# Side-chain swaps in a minibinder against a dioxygenase beta subunit

Our target is the benzoate/toluate 1,2-dioxygenase beta subunit from Sphingomonadales.

Here is its sequence: MSSMIDAWVRARAFIGREAFVLDRRLWDEWLDLYRPDCEYWVPAWGDNGELSQDPRTQISMIYYDNRGGLEDRVFRIRTGSSSASTPALTTNHIFSVLKVEQADKELLVETNWLTESFREDQCLSYRGHATYRLVDVDGDLKIASKRTVVIDPITDTVLDFYMI

And here is the 76-residue minibinder we start from: MKISVSYDIEERLGGVTVKVFLTLFMDDDGNPEIESIQLEFPGGVTKKDRKEILKQIEKIVKKLMKQLKKEVKKRQ

A model of the two together, with the target as the first chain:
Amino acid sequence: MSSMIDAWVRARAFIGREAFVLDRRLWDEWLDLYRPDCEYWVPAWGDNGELSQDPRTQISMIYYDNRGGLEDRVFRIRTGSSSASTPALTTNHIFSVLKVEQADKELLVETNWLTESFREDQCLSYRGHATYRLVDVDGDLKIASKRTVVIDPITDTVLDFYMI
Amino acid sequence: MKISVSYDIEERLGGVTVKVFLTLFMDDDGNPEIESIQLEFPGGVTKKDRKEILKQIEKIVKKLMKQLKKEVKKRQ
């Protein structure tokens, strides 16, 4: 029981840290939360109402089998290639930790989340749940994998990492 | 040696323009896999039309995976 209380505290603090650095646009600190060999996955909803189950053979809204893809998205923001014609986004990430399991040196964390994004003339909101696999690296947690499910039936814009 | 190929795909599907950023790789065992994918899917599309567009994207991706497998096989 006390080790699970510690796991919950660590998980909540970590997910809160991710939300904080995303909302503050601290991209290097956000990338540092991820293992270089992390998996980042936003499955797509199929026509049968089921999520994609294998990102290596089925399409996803977003899938990266390492941190390089996230680094590329951050690079695009910084160089202004796609975002130079788009006003800076302001976000507010809200989450709850729903389940924490500890196995070996890993924490398996389930959350639900609500993220508001603000553009020039509107507020955009997305919501869903996520599953994190966190690994302990010398006392610091890092993301080994993040699976984010967006439960919205229709998105109002291009979906990117800072909106979820 | 890992063989990777990246594709920037822009397709007009169902009256909307969809962008797909795709990287495929081929391991030593000859199996093509998705290394990365990001869909830039426009808003305002109905759930039904989006499902059909995703099916068409899946066909494109599977075709590219088959082509990569054939290209690697020819070089062996």
């Amino acid at each position: 029981m006390s080790s699970m209380i510690d796991a919950w505290v660590r998980a909540r603090a970590f997910i809160g840290r991710e939300a904080f650095v995303l909302d503050r646009r601290l991209w290097d600190e956000w990338l540092d939360l991820y293992r270089p060999d992390c998996e980042y996955w936003v499955p797509a909803w199929g026509d049968n109402g089921e999520l994609s189950q294998d990102p290596r053979t089925q399409i996803s809204m977003i899938y990266y089998d390492n941190r390089g893809g996230l680094e590329d998205r951050v690079f695009r923001i910084r160089t202004g290639s796609s975002s130079a014609s788009t006003p800076a986004l302001t976000t507010n990430h809200i989450f709850s930790v729903l389940k924490v399991e500890q196995a070996d040196k890993e924490l398996l964390v389930e959350t639900n989340w609500l993220t508001e994004s603000f553009r020039e003339d509107q507020c955009l909101s997305y919501r869903g749940h996520a599953t994190y696999r966190l690994v302990d690296v010398d006392g610091d947690l890092k993301i080994a994998s993040k699976r984010t499910v967006v439960i919205d039936p229709i998105t109002d814009t291009v979906l990117d990492f800072y909106m979820i | 040696m890992k063989i990777s190929v990246s594709y920037d795909i822009e397709e007009r599907l169902g009256g909307v323009t969809v962008k797909v950023f795709l990287t495929l790789f081929m391991d030593d065992d000859g199996n093509p896999e998705i290394e990365s994918i990001q869909l830039e899917f426009p808003g305002g599309v109905t759930k039904k039309d989006r499902k059909e567009i995703l099916k068409q994207i899946e066909k494109i991706v599977k075709k590219l995976m088959k082509q990569l497998k054939k290209e690697v096989k020819k070089r062996q």

Every structure and every shift in binding that we discuss comes from computation, with nothing measured at the bench.

## G43Q

We begin in a binder loop, where Gly43 just grazes the target's Thr155, Asp156 and Thr157, and we make it glutamine.

The mutant ranks far worse, so the starting design remains our template, the best design so far on which each mutant is built. The prediction cannot place the binder reliably, which leaves us no contacts to explain the drop.

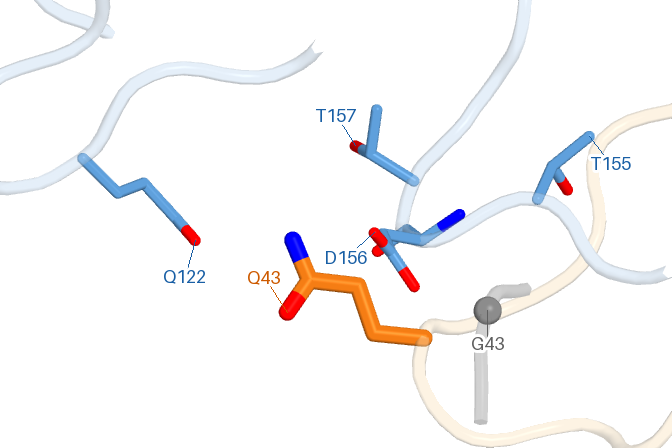
G43Q laid onto the earlier design's pose near Thr155, Asp156 and Thr157, with the old residue gray, the new one orange and target residues blue. These views use one predicted model apiece and draw its polar contacts as dashes; only those that persist from model to model count as bonds in the text.

## E35K

Now to the binder's third strand. Glu35 shares a backbone hydrogen bond with the target's Asp65 and lies against it, bringing two negative charges close. The swap is to lysine.

This one ranks better and becomes the template. Lys35 keeps the backbone bond and the packing, and adds a salt bridge to Asp65. Turning repulsion into attraction probably explains the gain, even though the binder's Glu40 loses its bridge to target Arg76.

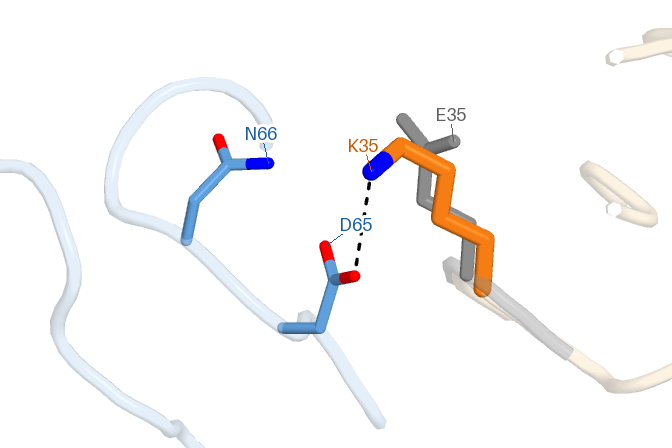
E35K beside the target's Asp65 and Asn66.

## K47R

In the binder's first helix, Lys47 rests on the target's Ile154. What happens with arginine there?

It ranks better, and we carry Arg47 forward with Lys35. The arginine itself only brushes target Asp152. Nearby, though, binder Gly44 gains a backbone hydrogen bond with target Thr155, and binder Arg50 gains a salt bridge to Asp152. The benefit may be indirect, a better seating against this target loop.

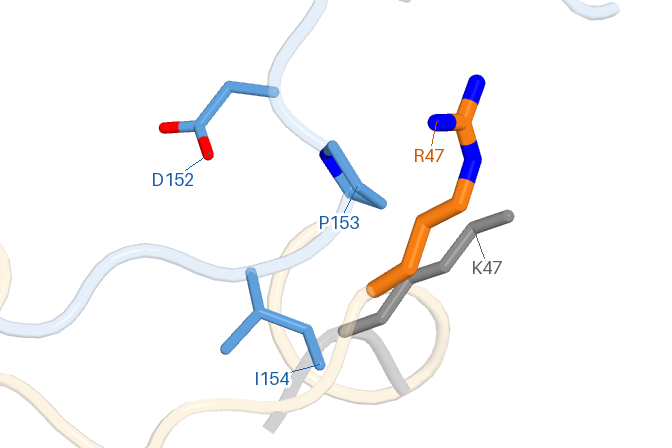
K47R with target residues Asp152, Pro153 and Ile154.

## K55R

Farther along that helix, Lys55 leans on the target's Asp47 and forms a salt bridge with it. Here too, lysine becomes arginine.

The ranking hardly moves, and the template keeps its lysine. Arg55 makes the same bridge without the packing, while binder Arg47 settles against target Asp152. Either positive side chain seems to satisfy Asp47.

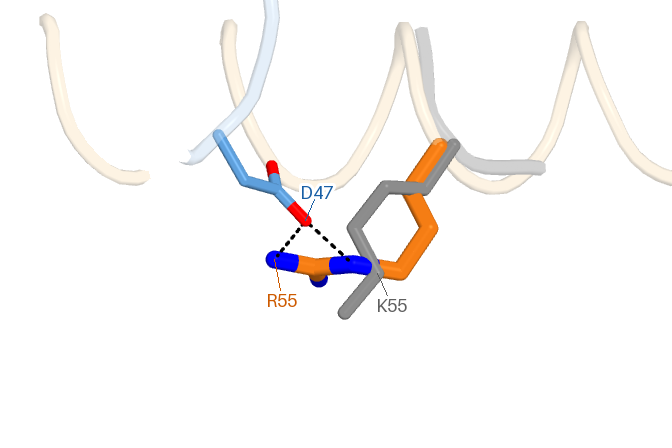
K55R and the target's Asp47.

## E33Q

Back on the third strand, the template's Glu33 lies against target Arg56 and pairs with its charge. Glutamine offers a similar shape in neutral form.

We get about the same rank, so Glu33 stays. Gln33 still touches Arg56, but the salt bridge is gone, which suggests that this particular charge pair contributes little.

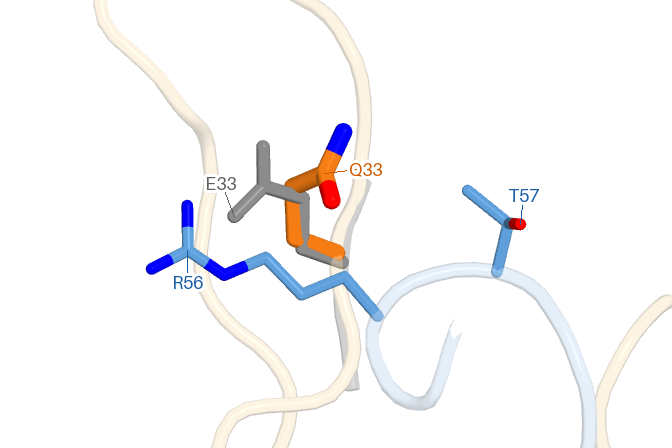
E33Q next to Arg56 and Thr57 of the target.

## E58Q

Take the same swap to the binder's helix, where Glu58 sits against the target's Ile59.

The mutant ranks level with the template and is set aside. Gln58 holds the contact and adds a hydrogen bond to the backbone of Ile59, and binder Arg47 closes up on target Asp152. Notice that an extra hydrogen bond need not help, perhaps because it only replaces one made with water.

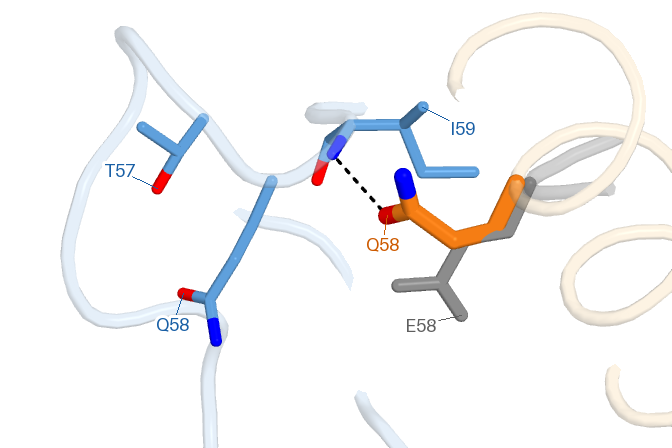
E58Q alongside target residues Thr57, Gln58 and Ile59.

## I34D and Q38E

Here two residues of the binder's strand become acidic. Ile34, which turns into aspartate, contacts target Arg56 and bonds to it backbone to backbone. Gln38, which turns into glutamate, touches the target's Ile62 and Arg73 and hydrogen-bonds to its Tyr64 and the backbone of its Leu159.

Together they rank far worse, and we keep neither. No trustworthy binding arrangement emerges. Aspartate gives up hydrophobic surface, and charged glutamate cannot donate a hydrogen bond as glutamine does. Either could be responsible.

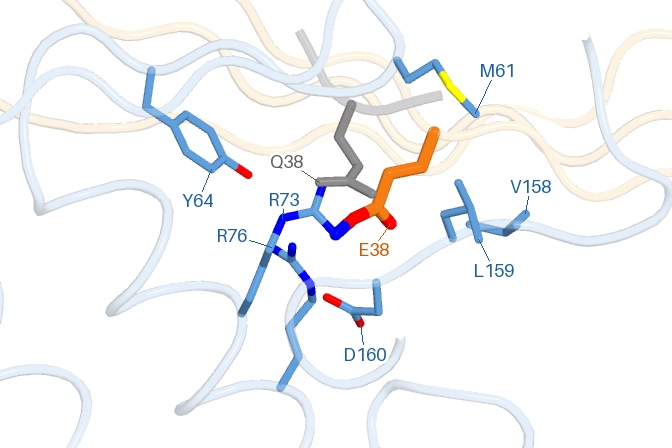
Q38E among the target's Tyr64, Arg73 and Leu159.

## E58S and V61I

The binder's Glu58 and Val61 both press on target Ile59 from the helix. This mutant shortens the first to serine and enlarges the second to isoleucine.

It ranks far worse, so the template stands. Ile61 still meets Ile59, but Ser58 scarcely reaches it, and binder Leu54 loses touch with it as binder Leu39 moves in. The Gly44 backbone bond and Arg50 salt bridge also go, although the binder's Arg47 and Arg50 find target Pro153 and Thr155, respectively. The helix may be sitting differently, but we cannot say which swap moves it.

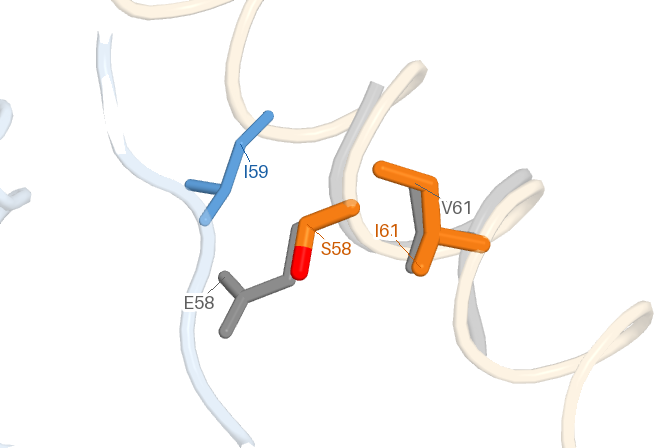
E58S and V61I around the target's Ile59.

## K35Y

Let's return to binder Lys35, with its backbone bond, packing and salt bridge to target Asp65, and put in tyrosine.

The result ranks far worse, and lysine stays. Tyr35 makes no lasting contact with the target. The binder also loses the Leu39 contact with target Ser60, the Gly44 backbone bond and the Arg50 bridge. A bulky neutral ring cannot pair charges with Asp65, and it plausibly unsettles the whole strand.

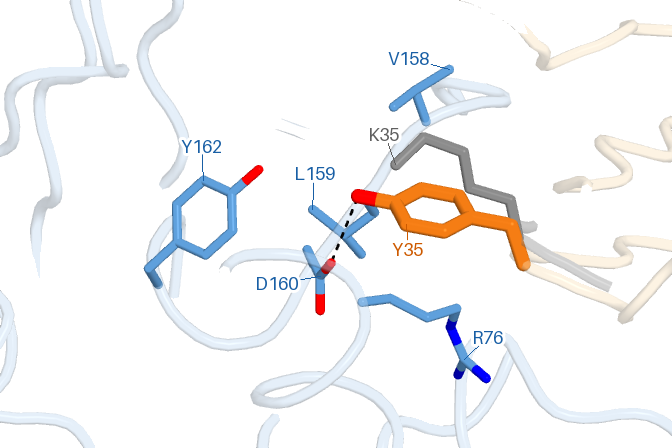
K35Y, with the old binder laid onto the new pose and target residues Arg76, Val158, Leu159, Asp160 and Tyr162 drawn.

## E33K and E40Q

Two glutamates on the binder's strand change at once. Glu33, the partner of target Arg56, becomes lysine. Glu40, which bridges to target Arg73 and rests on target Val158, becomes glutamine.

The rank is essentially unchanged, and so is our template. Both salt bridges vanish, but Lys33 lies along the target's Arg56 and Thr57, and Gln40 stays on Val158. Arg56 also picks up contact with binder Phe25 and a hydrogen bond from the backbone of binder Ile34, while binder Leu54 leaves target Ile59. The gains and losses may simply cancel.

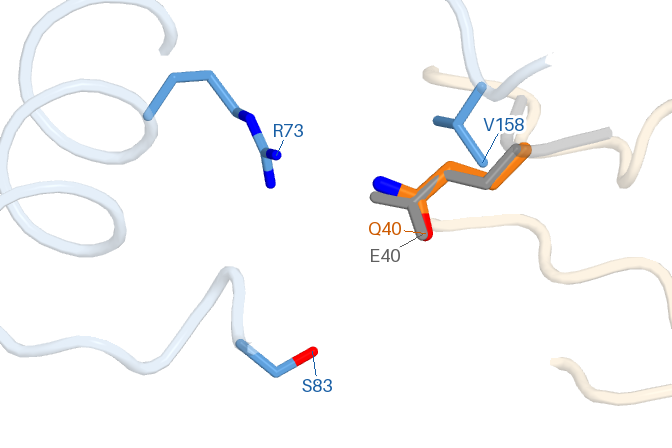
E40Q in the double mutant, with the target's Arg73, Ser83 and Val158.

## K35I and I37Y

Next, binder Lys35, paired with target Asp65, becomes isoleucine, and binder Ile37 becomes tyrosine. Ile37 sits mid-strand against the target's Ile59, Ser60 and Tyr63, sharing a backbone hydrogen bond with Tyr63.

This pair ranks far worse and is dropped. The model finds no dependable way to dock it. Isoleucine removes the charge that complements Asp65, and tyrosine may be too large for its niche, but the two effects are not separated here.

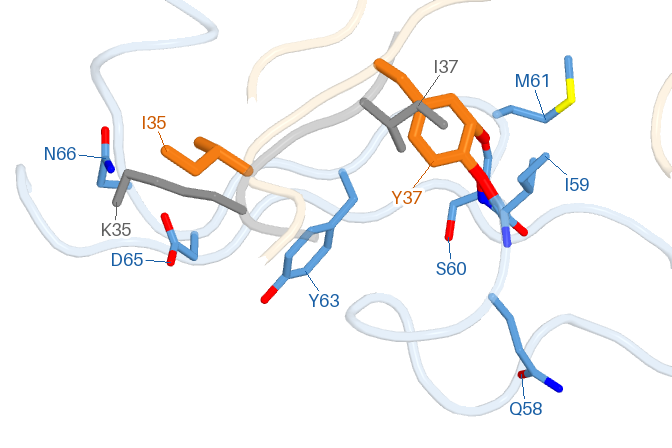
K35I and I37Y facing target residues Ile59, Ser60, Tyr63 and Asp65.

## I34L and L39Y

Staying on this strand, Ile34, which holds target Arg56, becomes leucine. Leu39, which nestles against the target's Ser60 and Met61 and bonds to the Met61 backbone, becomes tyrosine.

Against the template, the mutant ranks far worse, and we leave it behind. Its position on the target is too uncertain for us to read contacts. The ring might crowd the paired backbones, or leucine's different branching might suit the strand less well.

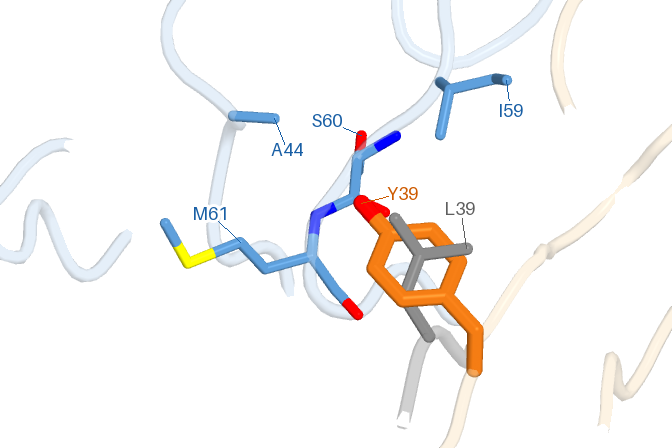
L39Y near the target's Ala44, Ile59, Ser60 and Met61.

## E40Q

Now consider E40Q alone. Recall that binder Glu40 forms a salt bridge with target Arg73 and touches target Val158.

By itself the swap ranks worse, so we retain glutamate. Gln40 keeps Val158 but loses the bridge. Binder Phe21 comes off target Arg76, and the Gly44 bond and Arg50 bridge disappear. The negative charge appears useful here, and in the earlier double mutant the contacts accompanying Lys33 may have made up for its loss.

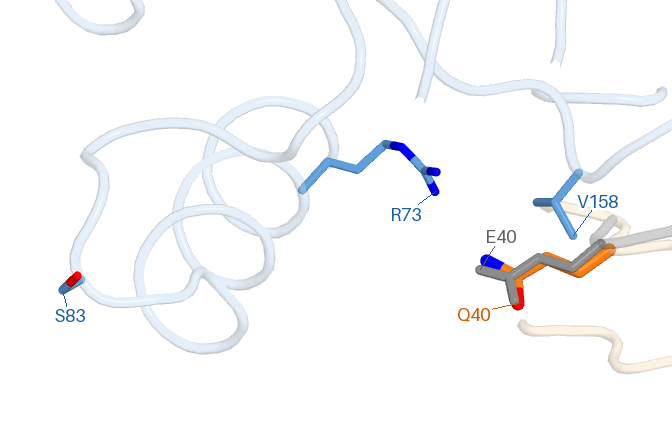
E40Q alone, with target residues Arg73, Ser83 and Val158.

## G43E

We revisit the binder's loop, where Gly43 skims the target's Thr155, Asp156 and Thr157, this time with glutamate.

The mutant ranks about even with the template, which keeps glycine. Glu43 forms a salt bridge with target Arg119 and lies on Thr157, perhaps offsetting the loss of the Gly44 backbone bond and of binder Leu39's contact with target Ser60. So a side chain can fit here. Why glutamine fared so differently is unclear, though it lacks the charge and was tried on an earlier template.

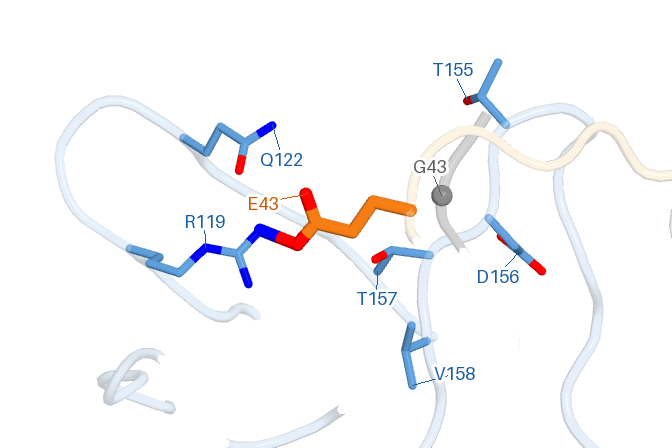
G43E with the target's Arg119, Thr155, Asp156 and Thr157.

## F41I and R50H

In the same binder loop, Phe41 rests on target Met61, and it becomes isoleucine. In the helix, Arg50 bridges to target Asp152, and it becomes histidine.

The combination ranks better, and both swaps join the template. Ile41 makes only glancing contact with the target's Met61, Thr155, Thr157 and Val158, and the Gly44 backbone bond is lost. His50, however, hydrogen-bonds to the backbone of target Pro153 and lies against target Ile154, while binder Arg47 now bridges to Asp152. That division of labor may suit the target loop, although we cannot credit either swap alone.

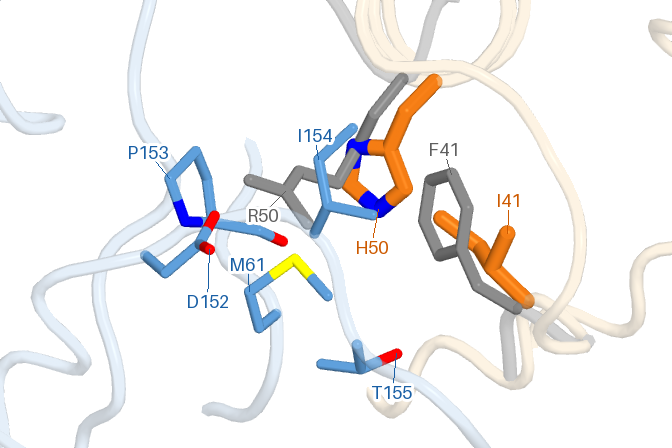
F41I and R50H with target residues Met61, Asp152, Pro153 and Ile154.

## R47K and H50D

Binder Arg47, which engages the target's Asp152 and Ile154, now goes back to lysine. Binder His50, on the target's Pro153 and Ile154, becomes aspartate.

This mutant ranks far worse, and neither swap survives. We have no convincing model of the complex. Aspartate could be repelled by Asp152, and lysine undoes an earlier gain, so both may contribute.

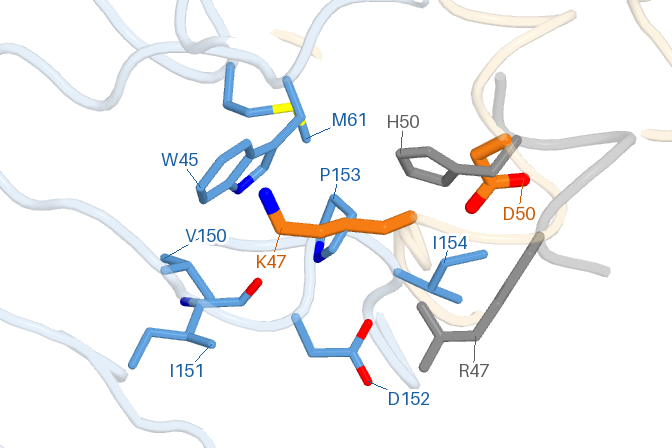
R47K and H50D laid onto the earlier design's pose, near the target's Asp152, Pro153 and Ile154.

## E33W

In the current template, Glu33 simply rests against target Arg56. We replace it with tryptophan.

There is no real change in rank, and glutamate stays. Trp33 lies against the same arginine, and its large ring apparently finds nothing more to hold.

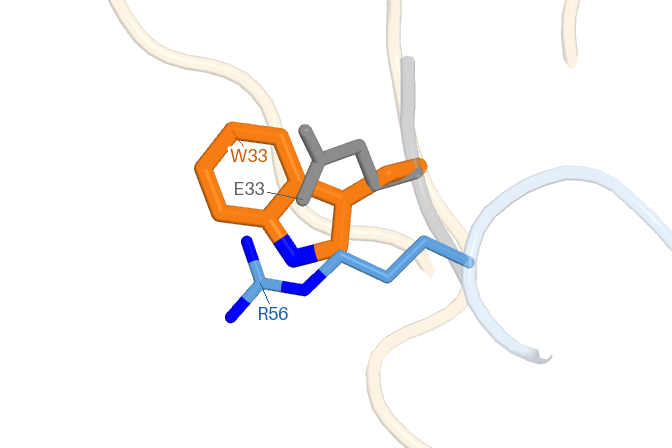
E33W beside the target's Arg56.

## The design with E35K, F41I, K47R and R50H

Our best design carries these four swaps. It ranks far better than the starting design, and its interface is predicted with confidence.

Its sequence is: MKISVSYDIEERLGGVTVKVFLTLFMDDDGNPEIKSIQLEIPGGVTRKDHKEILKQIEKIVKKLMKQLKKEVKKRQ

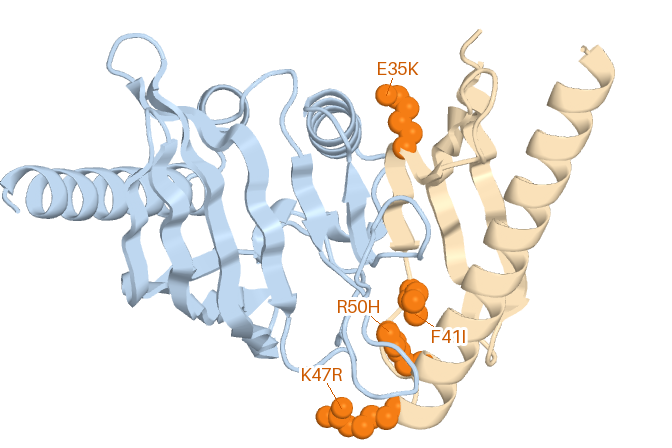
The whole final complex, with the target pale blue, the binder pale orange and side chains that differ from the start as orange spheres.

So what does this target want? The predictions favor a binder strand that pairs its backbone with the target's, through binder positions 34, 35, 37 and 39. They favor aliphatic side chains at Ile34, Ile37 and Leu39, and an amide at Gln38 to reach the target's Tyr64 and Leu159, although those four were changed only in double mutants. Single swaps support a positive lysine at 35, opposite target Asp65, and a negative glutamate at 40, opposite target Arg73.

On the binder's helix, the favored arrangement has Arg47 bridging to target Asp152 and His50 against target Pro153 and Ile154, with Ile41 in the preceding loop. The binder's Leu54, Ile57, Glu58 and Val61 gather around target Ile59, and glutamine serves equally at 58. Binder position 55 takes lysine or arginine for target Asp47, while position 33 tolerates quite varied side chains.

Finally, the predictions steer us away from tyrosine at binder position 35, glutamine at 43 and neutralizing Glu40 alone. They also disfavor the combinations that put acids at 34 and 38 or at 50, bring tyrosine into 37 or 39, or shrink 58 while enlarging 61. For the best expected binding, preserve the fit of the strand and helix, and complement the target's charges at Asp65, Arg73 and Asp152.